Biochemist: What catches my eye on this target is a tryptophan in a surface loop, a broad, greasy side chain that a binder could cover. The protein is a STAS/SEC14 domain-containing protein from Alphaproteobacteria, and the binder is a 91-residue minibinder.
Target sequence: MISVETTSNNSILIITPQGPLERQDFETIGKEFDQAIVSSGKVTGLMIKMKSFPGWENFEAIATHLSFVAGHHRLIERIAVATDNSFLKLVPGLASYFVHPKIQVFDLSETEQAISWLETGVR
Starting binder: VEEREGRSGRESRRRARLAQQYFFLEALVGFIDELEDDIERVRRYREENGENGSEESRERIEEELEDLEDEKAYAKILHVFLAAQIAEEAA

Structural biologist: That tryptophan is the target's Trp56. Binder Phe24 and Leu28, on helix 1, pack against it, as do Leu78 and Leu82 on helix 2. Further along helix 2, binder Glu66 and Asp67 form salt bridges with the target's Arg74. Keep in mind that the structures and the verdicts on binding are all computed, with no experiment behind them.

Biochemist: Trial 1 is E71M, on helix 2. The old glutamate packs only on the target's Ala70. What does methionine do?

Structural biologist: It is predicted to bind better, so E71M joins the working design. Met71 still covers the target's Ala70 and adds Leu66 and Val69. A likely reason is that an uncharged, greasy side chain suits these nonpolar neighbors.

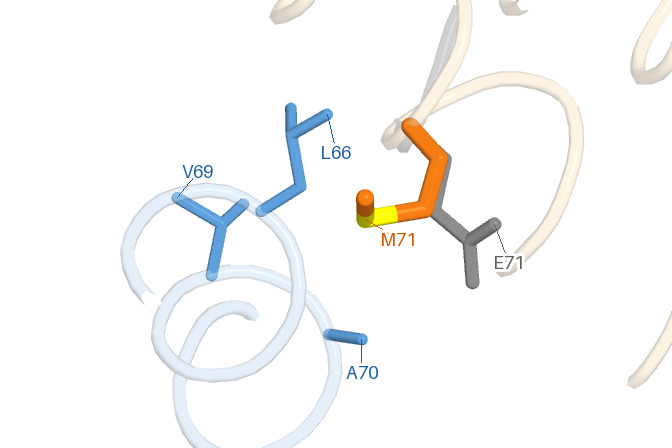
Close-up of E71M, with the old side chain gray, the new one orange, and the target's Leu66, Val69 and Ala70 blue. Here and below, any dashes link polar atoms that lie close in one sampled model; some don't hold up in repeat predictions, and the text doesn't count them.

Biochemist: Trial 2 combines F31V, D70W and L78S. Binder Phe31 packs on the target's Leu66, and Leu78 on Trp56 and His65. Asp70 hydrogen-bonds to the target's His73, His100 and the backbone of Val99, and also touches Phe98.

Structural biologist: The trio is computed to be strongly unfavorable, and the working design stands. The model finds no dependable bound arrangement, so there are no new contacts to interpret. Serine is small and polar, which may cost greasy contact at 78, but the three effects can't be separated.

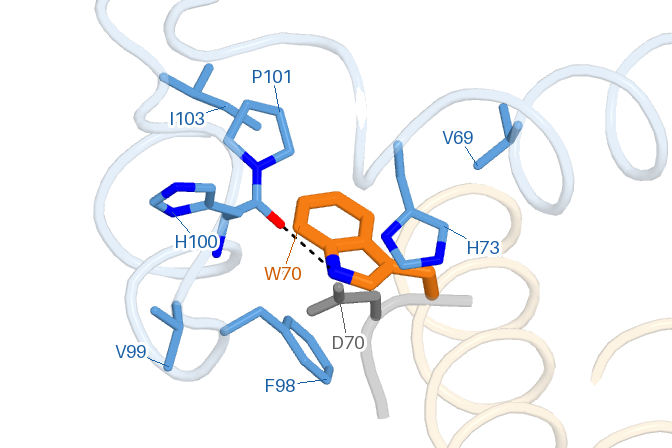
Close-up of D70W, with the target's Val69, His73, Phe98, Val99, His100, Pro101 and Ile103.

Biochemist: Trial 3 isolates that aspartate with D70G, removing the side chain that reaches His73, His100 and Val99 on the target.

Structural biologist: Binding is predicted to be far worse, so the mutation is dropped. Gly70 keeps no lasting contact with the target, and a new one between binder Phe81 and the target's Val81 doesn't compensate. Glycine has no side chain to hydrogen-bond with, which probably explains much of the loss.

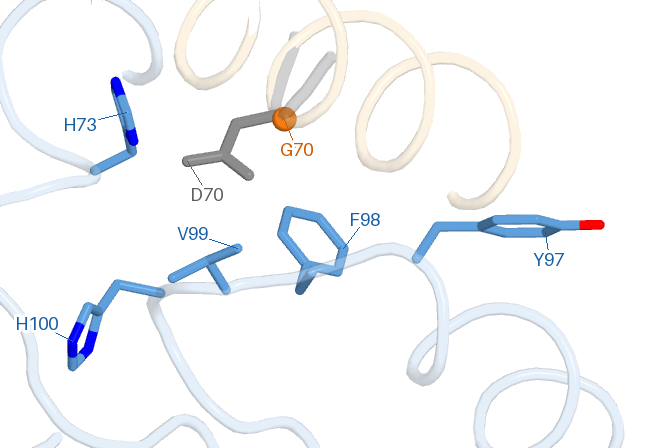
Close-up of D70G, with the target's His73, Tyr97, Phe98, Val99 and His100.

Biochemist: Trial 4 enlarges three side chains: L28F, A73V and A84F. In the working design, Leu28 packs on the target's Trp56, Ala73 on Tyr97 and Phe98, and Ala84 on Phe87.

Structural biologist: Together they are computed to be highly unfavorable, and none is kept. Again the predicted complex is too uncertain to read contacts from. Crowding is a plausible cause, since every replacement is bulkier, but no single one can be blamed.

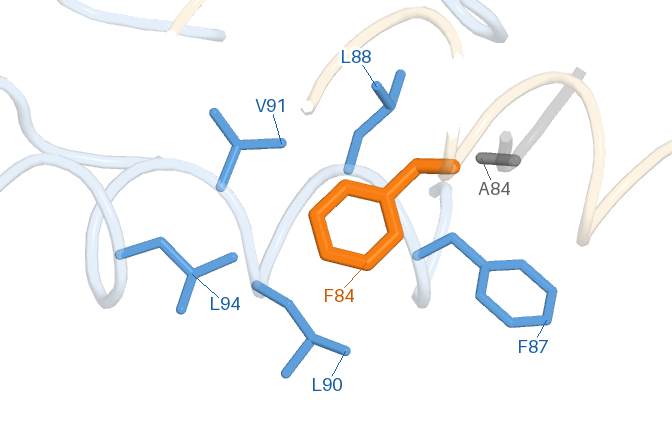
Close-up of A84F, with the target's Phe87, Leu88, Leu90, Val91 and Leu94.

Biochemist: Trial 5 is L28Y, E66Q and F81L. Leu28 sits on the target's Trp56, Glu66 pairs with Arg74 and packs on Val99 and His100, and Phe81 packs on Met50, Phe53, Leu88 and Val91.

Structural biologist: This version is predicted to bind worse, so the working design is unchanged. The binder shifts: Tyr28 moves to the target's Ile62 and Leu66, Leu81 meets Phe53 and Trp56, and Gln66 holds nothing steadily. Phe24 also loses Trp56 and Ile62. Neutral glutamine can't form a salt bridge with Arg74, which may contribute.

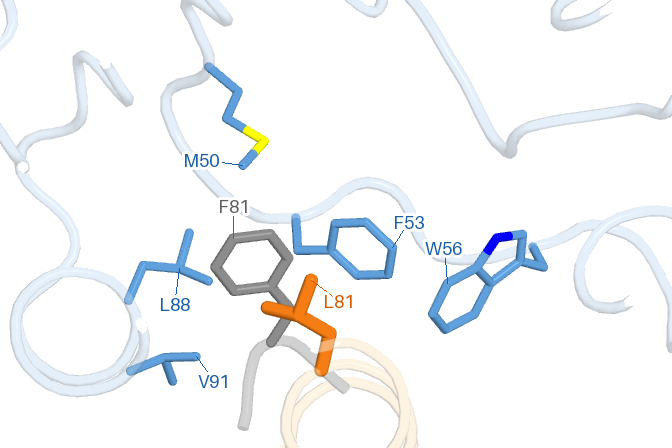
Close-up of F81L, with the target's Met50, Phe53, Trp56, Leu88 and Val91.

Biochemist: Trial 6 pairs K76P with F81V. Lys76 lies against the target's Leu94, while Phe81 still covers Met50, Phe53, Leu88 and Val91.

Structural biologist: The pair is computed to be very unfavorable and goes no further. No trustworthy placement emerges. Proline within a helix usually disturbs it, so K76P is a reasonable suspect, though F81V is not cleared.

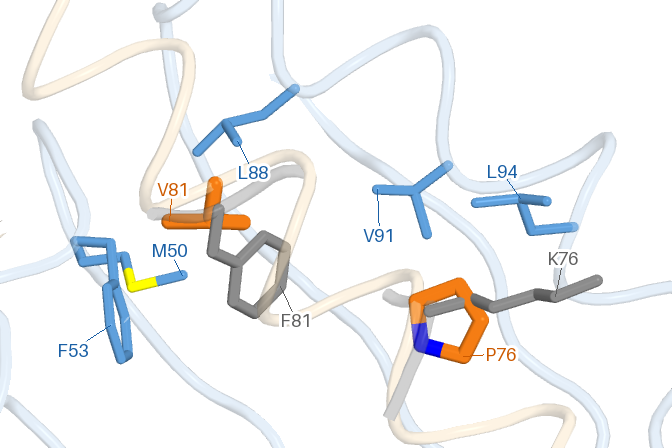
Close-up of K76P and F81V laid onto the earlier design's pose, with the target's Met50, Phe53, Leu88, Val91 and Leu94.

Biochemist: Trial 7 brings E66L, A73G, V80I and Q85N. Glu66 has its salt bridge to the target's Arg74, Ala73 packs on Tyr97 and Phe98, Val80 only grazes Phe87, Leu88 and Leu94, and the Gln85 side chain hydrogen-bonds to the backbone of Pro54.

Structural biologist: Much worse binding is predicted, and all four are discarded. Ile80 does gain the target's Leu90 and Leu94, and Leu66 keeps Val99. But Gly73 and Asn85 make only glancing contact, and Asp70 loses Phe98. Leucine can't replace glutamate's charge opposite Arg74, probably one cost among several.

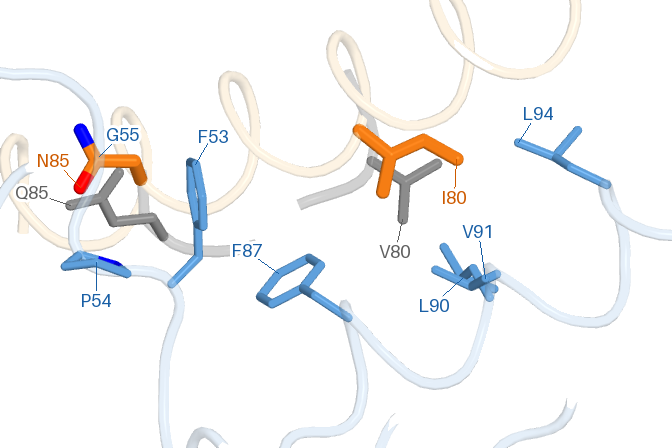
Close-up of V80I and Q85N, with the target's Phe53, Pro54, Gly55, Phe87, Leu90, Val91 and Leu94.

Biochemist: Trial 8 is F23Y, L28F and L78K. Phe23 lightly touches the target's Phe59, Leu28 packs on Trp56, and Leu78 on Trp56 and His65.

Structural biologist: The combination is computed to be severely unfavorable, so the working design carries on as before. The bound arrangement can't be predicted with confidence. Lysine would bring a charge to a place where leucine packs against Trp56, a likely penalty, but the other two mutations could matter too.

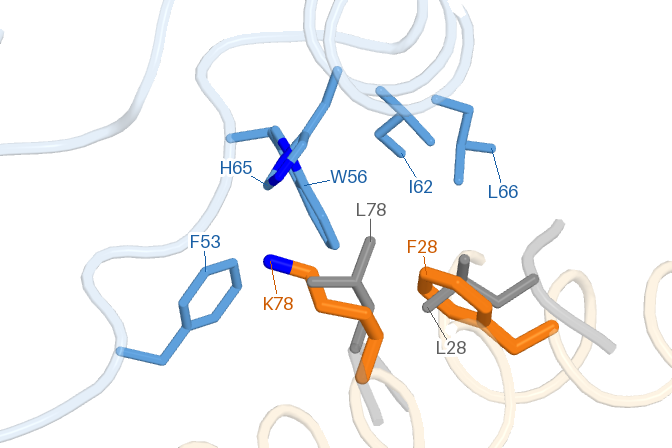
Close-up of L28F and L78K laid onto the earlier design's pose, with the target's Phe53, Trp56, Ile62, His65 and Leu66.

Biochemist: Trial 9 trims two neighbors, V80A and F81G. Val80 has only weak contacts with the target's Phe87, Leu88 and Leu94, whereas Phe81 packs on Met50, Phe53, Leu88 and Val91.

Structural biologist: It is predicted to bind better, and both mutations enter the working design. Ala80 touches nothing steadily and Gly81 only brushes Phe53 and Leu88, yet binder Leu78 and Leu82 now both pack on the target's Phe53. Perhaps the smaller residues leave room for those leucines; the pair's effects aren't separated.

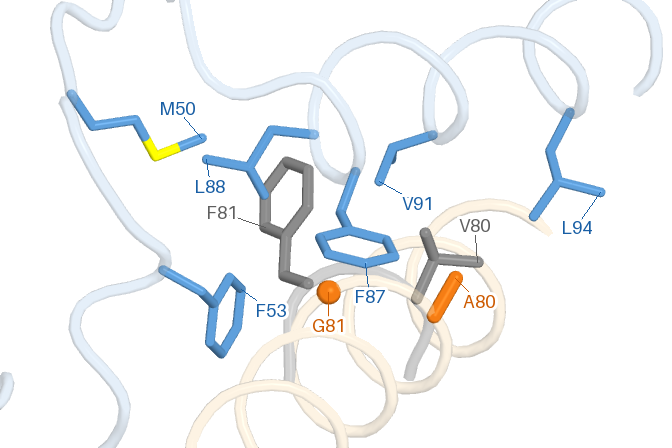
Close-up of V80A and F81G, with the target's Met50, Phe53, Phe87, Leu88, Val91 and Leu94.

Biochemist: Trial 10 returns to position 70 with D70E. The aspartate still bonds to the target's His73, His100 and the Val99 backbone. Does the same charge on a longer arm serve?

Structural biologist: Not as well: it is predicted to bind worse, and Asp70 stays. Glu70 hydrogen-bonds to the backbones of Val99 and His100 but loses His73. Binder Phe31 gains Ile62, while the backbone hydrogen bond from Glu63 to Arg74 disappears. With charge unchanged, the extra length is the likely problem.

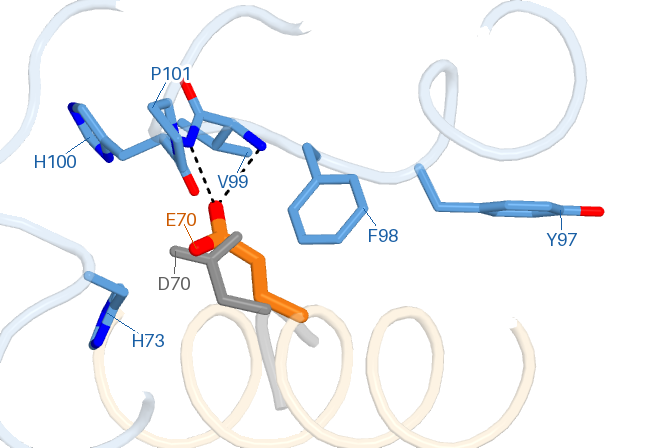
Close-up of D70E, with the target's His73, Tyr97, Phe98, Val99, His100 and Pro101.

Biochemist: Trial 11 tries D70F, giving up all those hydrogen bonds for an aromatic ring.

Structural biologist: The computed binding is essentially level, so the working design keeps its aspartate. Phe70 packs on the target's His73 and Phe98. Tyr74 gains Leu66 but leaves Phe98, which Ile77 also loses, and Glu66 loses Val99. Aromatic packing may roughly offset the missing hydrogen bonds.

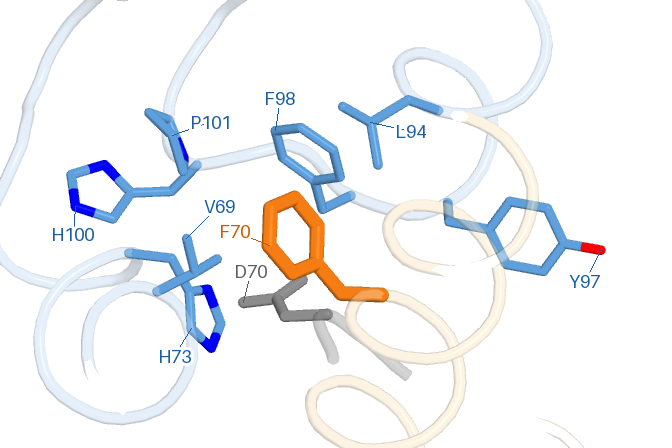
Close-up of D70F, with the target's Val69, His73, Leu94, Tyr97, Phe98, His100 and Pro101.

Biochemist: Trial 12 combines D70F with M71W and A84N. Met71 covers the target's Leu66, Val69 and Ala70, Ala84 packs on Phe87, and Asp70 has its usual hydrogen bonds.

Structural biologist: This set is computed to be unfavorable and is left out. Phe70 reaches Val69, His73 and Phe98, Trp71 covers the same three residues as methionine, and Asn84 hydrogen-bonds to Asn85. Helix 1 loses two contacts, Ala27 to Phe59 and Phe31 to Leu66. Since D70F alone is neutral, suspicion falls on the other two or on the combination.

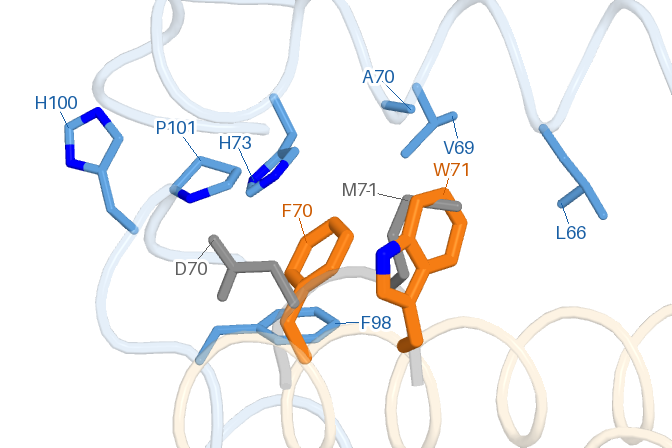
Close-up of D70F and M71W, with the target's Leu66, Val69, Ala70, His73, Phe98, His100 and Pro101.

Biochemist: Trial 13 sets D70F beside E69Y and A84G. Glu69 just grazes the target's Tyr97, Ala84 packs on Phe87, and Asp70 is as before.

Structural biologist: Better binding is predicted, and all three are carried forward. Phe70 now packs on Val69, His73, Phe98 and Pro101, while Tyr69 and Gly84 make only light contact. Some contacts from Glu66, Asp67 and Ala73 are lost. Because D70F alone brings no gain, the improvement needs E69Y, A84G or their cooperation with it.

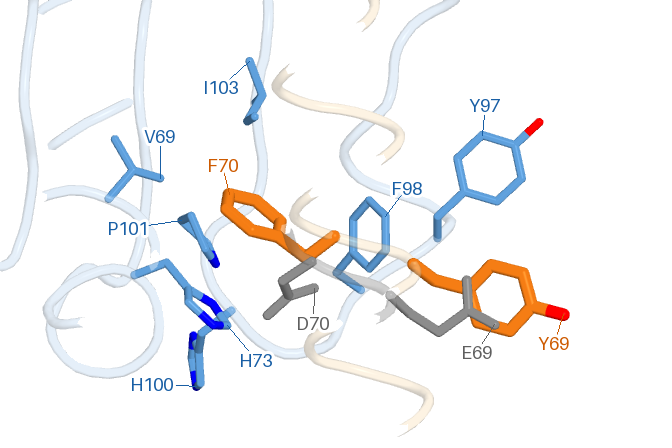
Close-up of E69Y and D70F, with the target's Val69, His73, Tyr97, Phe98, His100, Pro101 and Ile103.

Biochemist: Trial 14 is E63R, I77L, Q85L and E89L. Glu63 packs on the target's Arg74 and hydrogen-bonds to it through its backbone, Ile77 packs on Leu94, the Gln85 side chain bonds to the backbone of Phe53, and Glu89 touches nothing.

Structural biologist: The foursome is predicted to bind better and becomes part of the working design. Leu77 packs on Leu88 and Phe98, Tyr69 and Ala73 now pack on Tyr97, and Phe70 adds His100. Leu85 makes slight contact and Leu89 none. Arg63 sits close to Arg74, and like charges repel, so it isn't an obvious source of the gain.

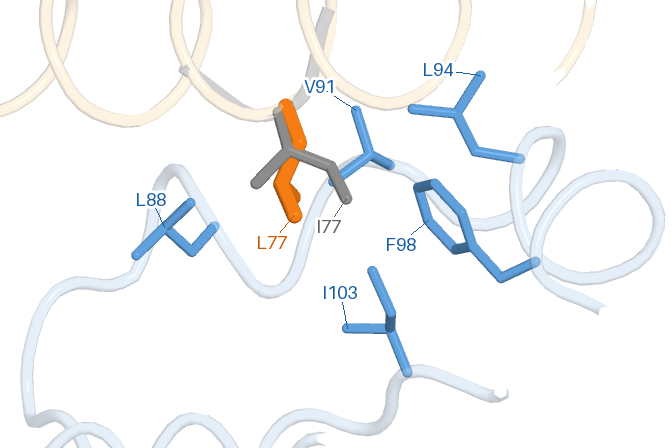
Close-up of I77L, with the target's Leu88, Val91, Leu94, Phe98 and Ile103.

Biochemist: Trial 15 is E64R, a charge reversal on helix 2 where the glutamate has no steady target contact.

Structural biologist: No real change is predicted, and Glu64 remains. Arg64 doesn't contact the target either, which probably explains the indifference.

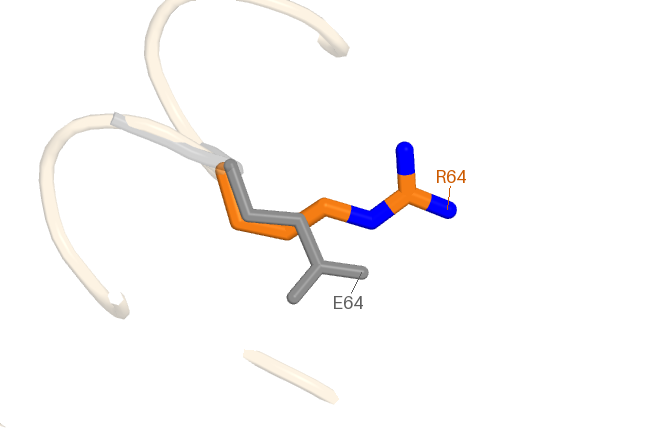
Close-up of E64R, with no target residue close enough to be drawn.

Biochemist: Trial 16 takes F70I, Y74F and E88F. Phe70 packs on the target's Val69, His73, Phe98, His100, Pro101 and Ile103. Tyr74 hydrogen-bonds to His65 and packs on it and Val69, and Glu88 skims Ser52.

Structural biologist: Far worse binding is predicted, so the working design holds. The model can't settle on a bound arrangement. Isoleucine lacks an aromatic ring and Phe74 lacks the hydroxyl needed to bond with His65; either loss could contribute.

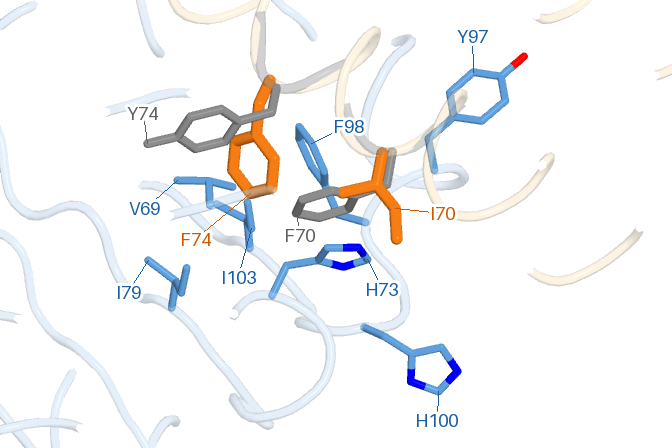
Close-up of F70I and Y74F laid onto the earlier design's pose, with the target's Val69, His73, Ile79, Tyr97, Phe98, His100 and Ile103.

Biochemist: Trial 17 is F24I, K76P, G81L and G84N. Phe24 packs on the target's Trp56, Asn58, Phe59 and Ile62, Lys76 on Leu94, and the two glycines make only faint contacts.

Structural biologist: It is computed to be extremely unfavorable, and nothing is kept. The binder shifts. Ile24 retains Asn58 and Ile62 but loses both aromatics, Pro76 touches nothing steadily, and Leu28 leaves Trp56. Leu81 gains Phe53, Trp56 and Val91, and Asn84 packs on Phe87, without rescuing the design. The smaller, non-aromatic Ile24 is one plausible cause, the helix proline another.

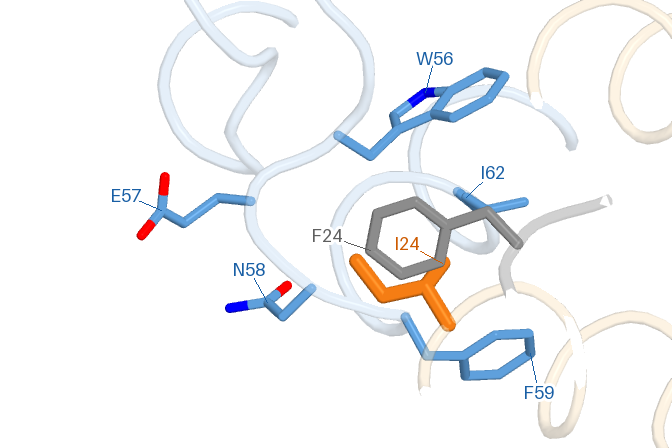
Close-up of F24I, with the target's Trp56, Glu57, Asn58, Phe59 and Ile62.

Biochemist: Trial 18 is E51P, near the end of helix 1, where the glutamate has no steady contact with the target.

Structural biologist: Predicted binding is practically unchanged, and Glu51 stays. Pro51 makes no contact either, so the site is probably too remote to matter.

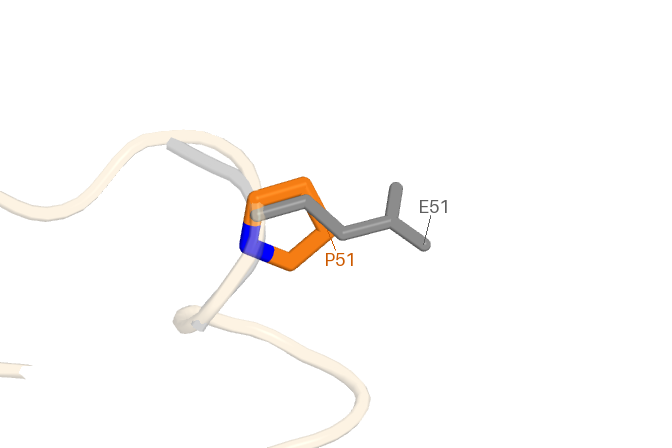
Close-up of E51P, with no target residue close enough to be drawn.

Biochemist: Which design leads overall, then?

Structural biologist: The one formed in trial 14, predicted to bind far better than the start.
Final binder: VEEREGRSGRESRRRARLAQQYFFLEALVGFIDELEDDIERVRRYREENGENGSEESRERIERELEDLYFMKAYAKLLHAGLAGLIAELAA

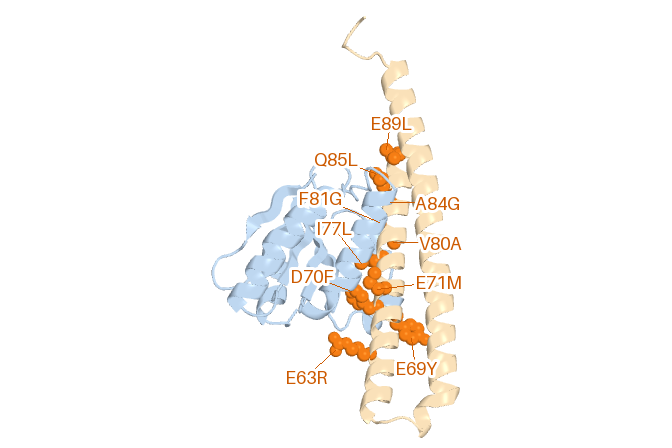
The whole final complex, with the target pale blue, the binder pale orange, and the side chains that differ from the start shown as orange spheres.

Biochemist: And what does this target want from a binder?

Structural biologist: The predictions favor greasy cover over Trp56 and its neighbors: Phe24, Leu28, Leu78 and Leu82 in the binder. Replacements at 24, 28 and 78 appear only in losing combinations, so their individual costs stay uncertain. Near Arg74, they favor acids at 66 and 67, though 67 is never varied and 66 changes only in company.

Position 70 has the clearest evidence. Aspartate and phenylalanine score alike when swapped alone, glutamate is worse, and glycine much worse. Methionine at 71 suits the target's Leu66, Val69 and Ala70, and Tyr74 offers His65 a hydrogen bond.

Small residues at 80, 81 and 84 occur in improved designs, while larger ones at 81 and 84 accompany losses. I would avoid proline at 76, present in two heavy losses, though never alone. Positions 51 and 64 touch nothing, and changing them is predicted to gain nothing.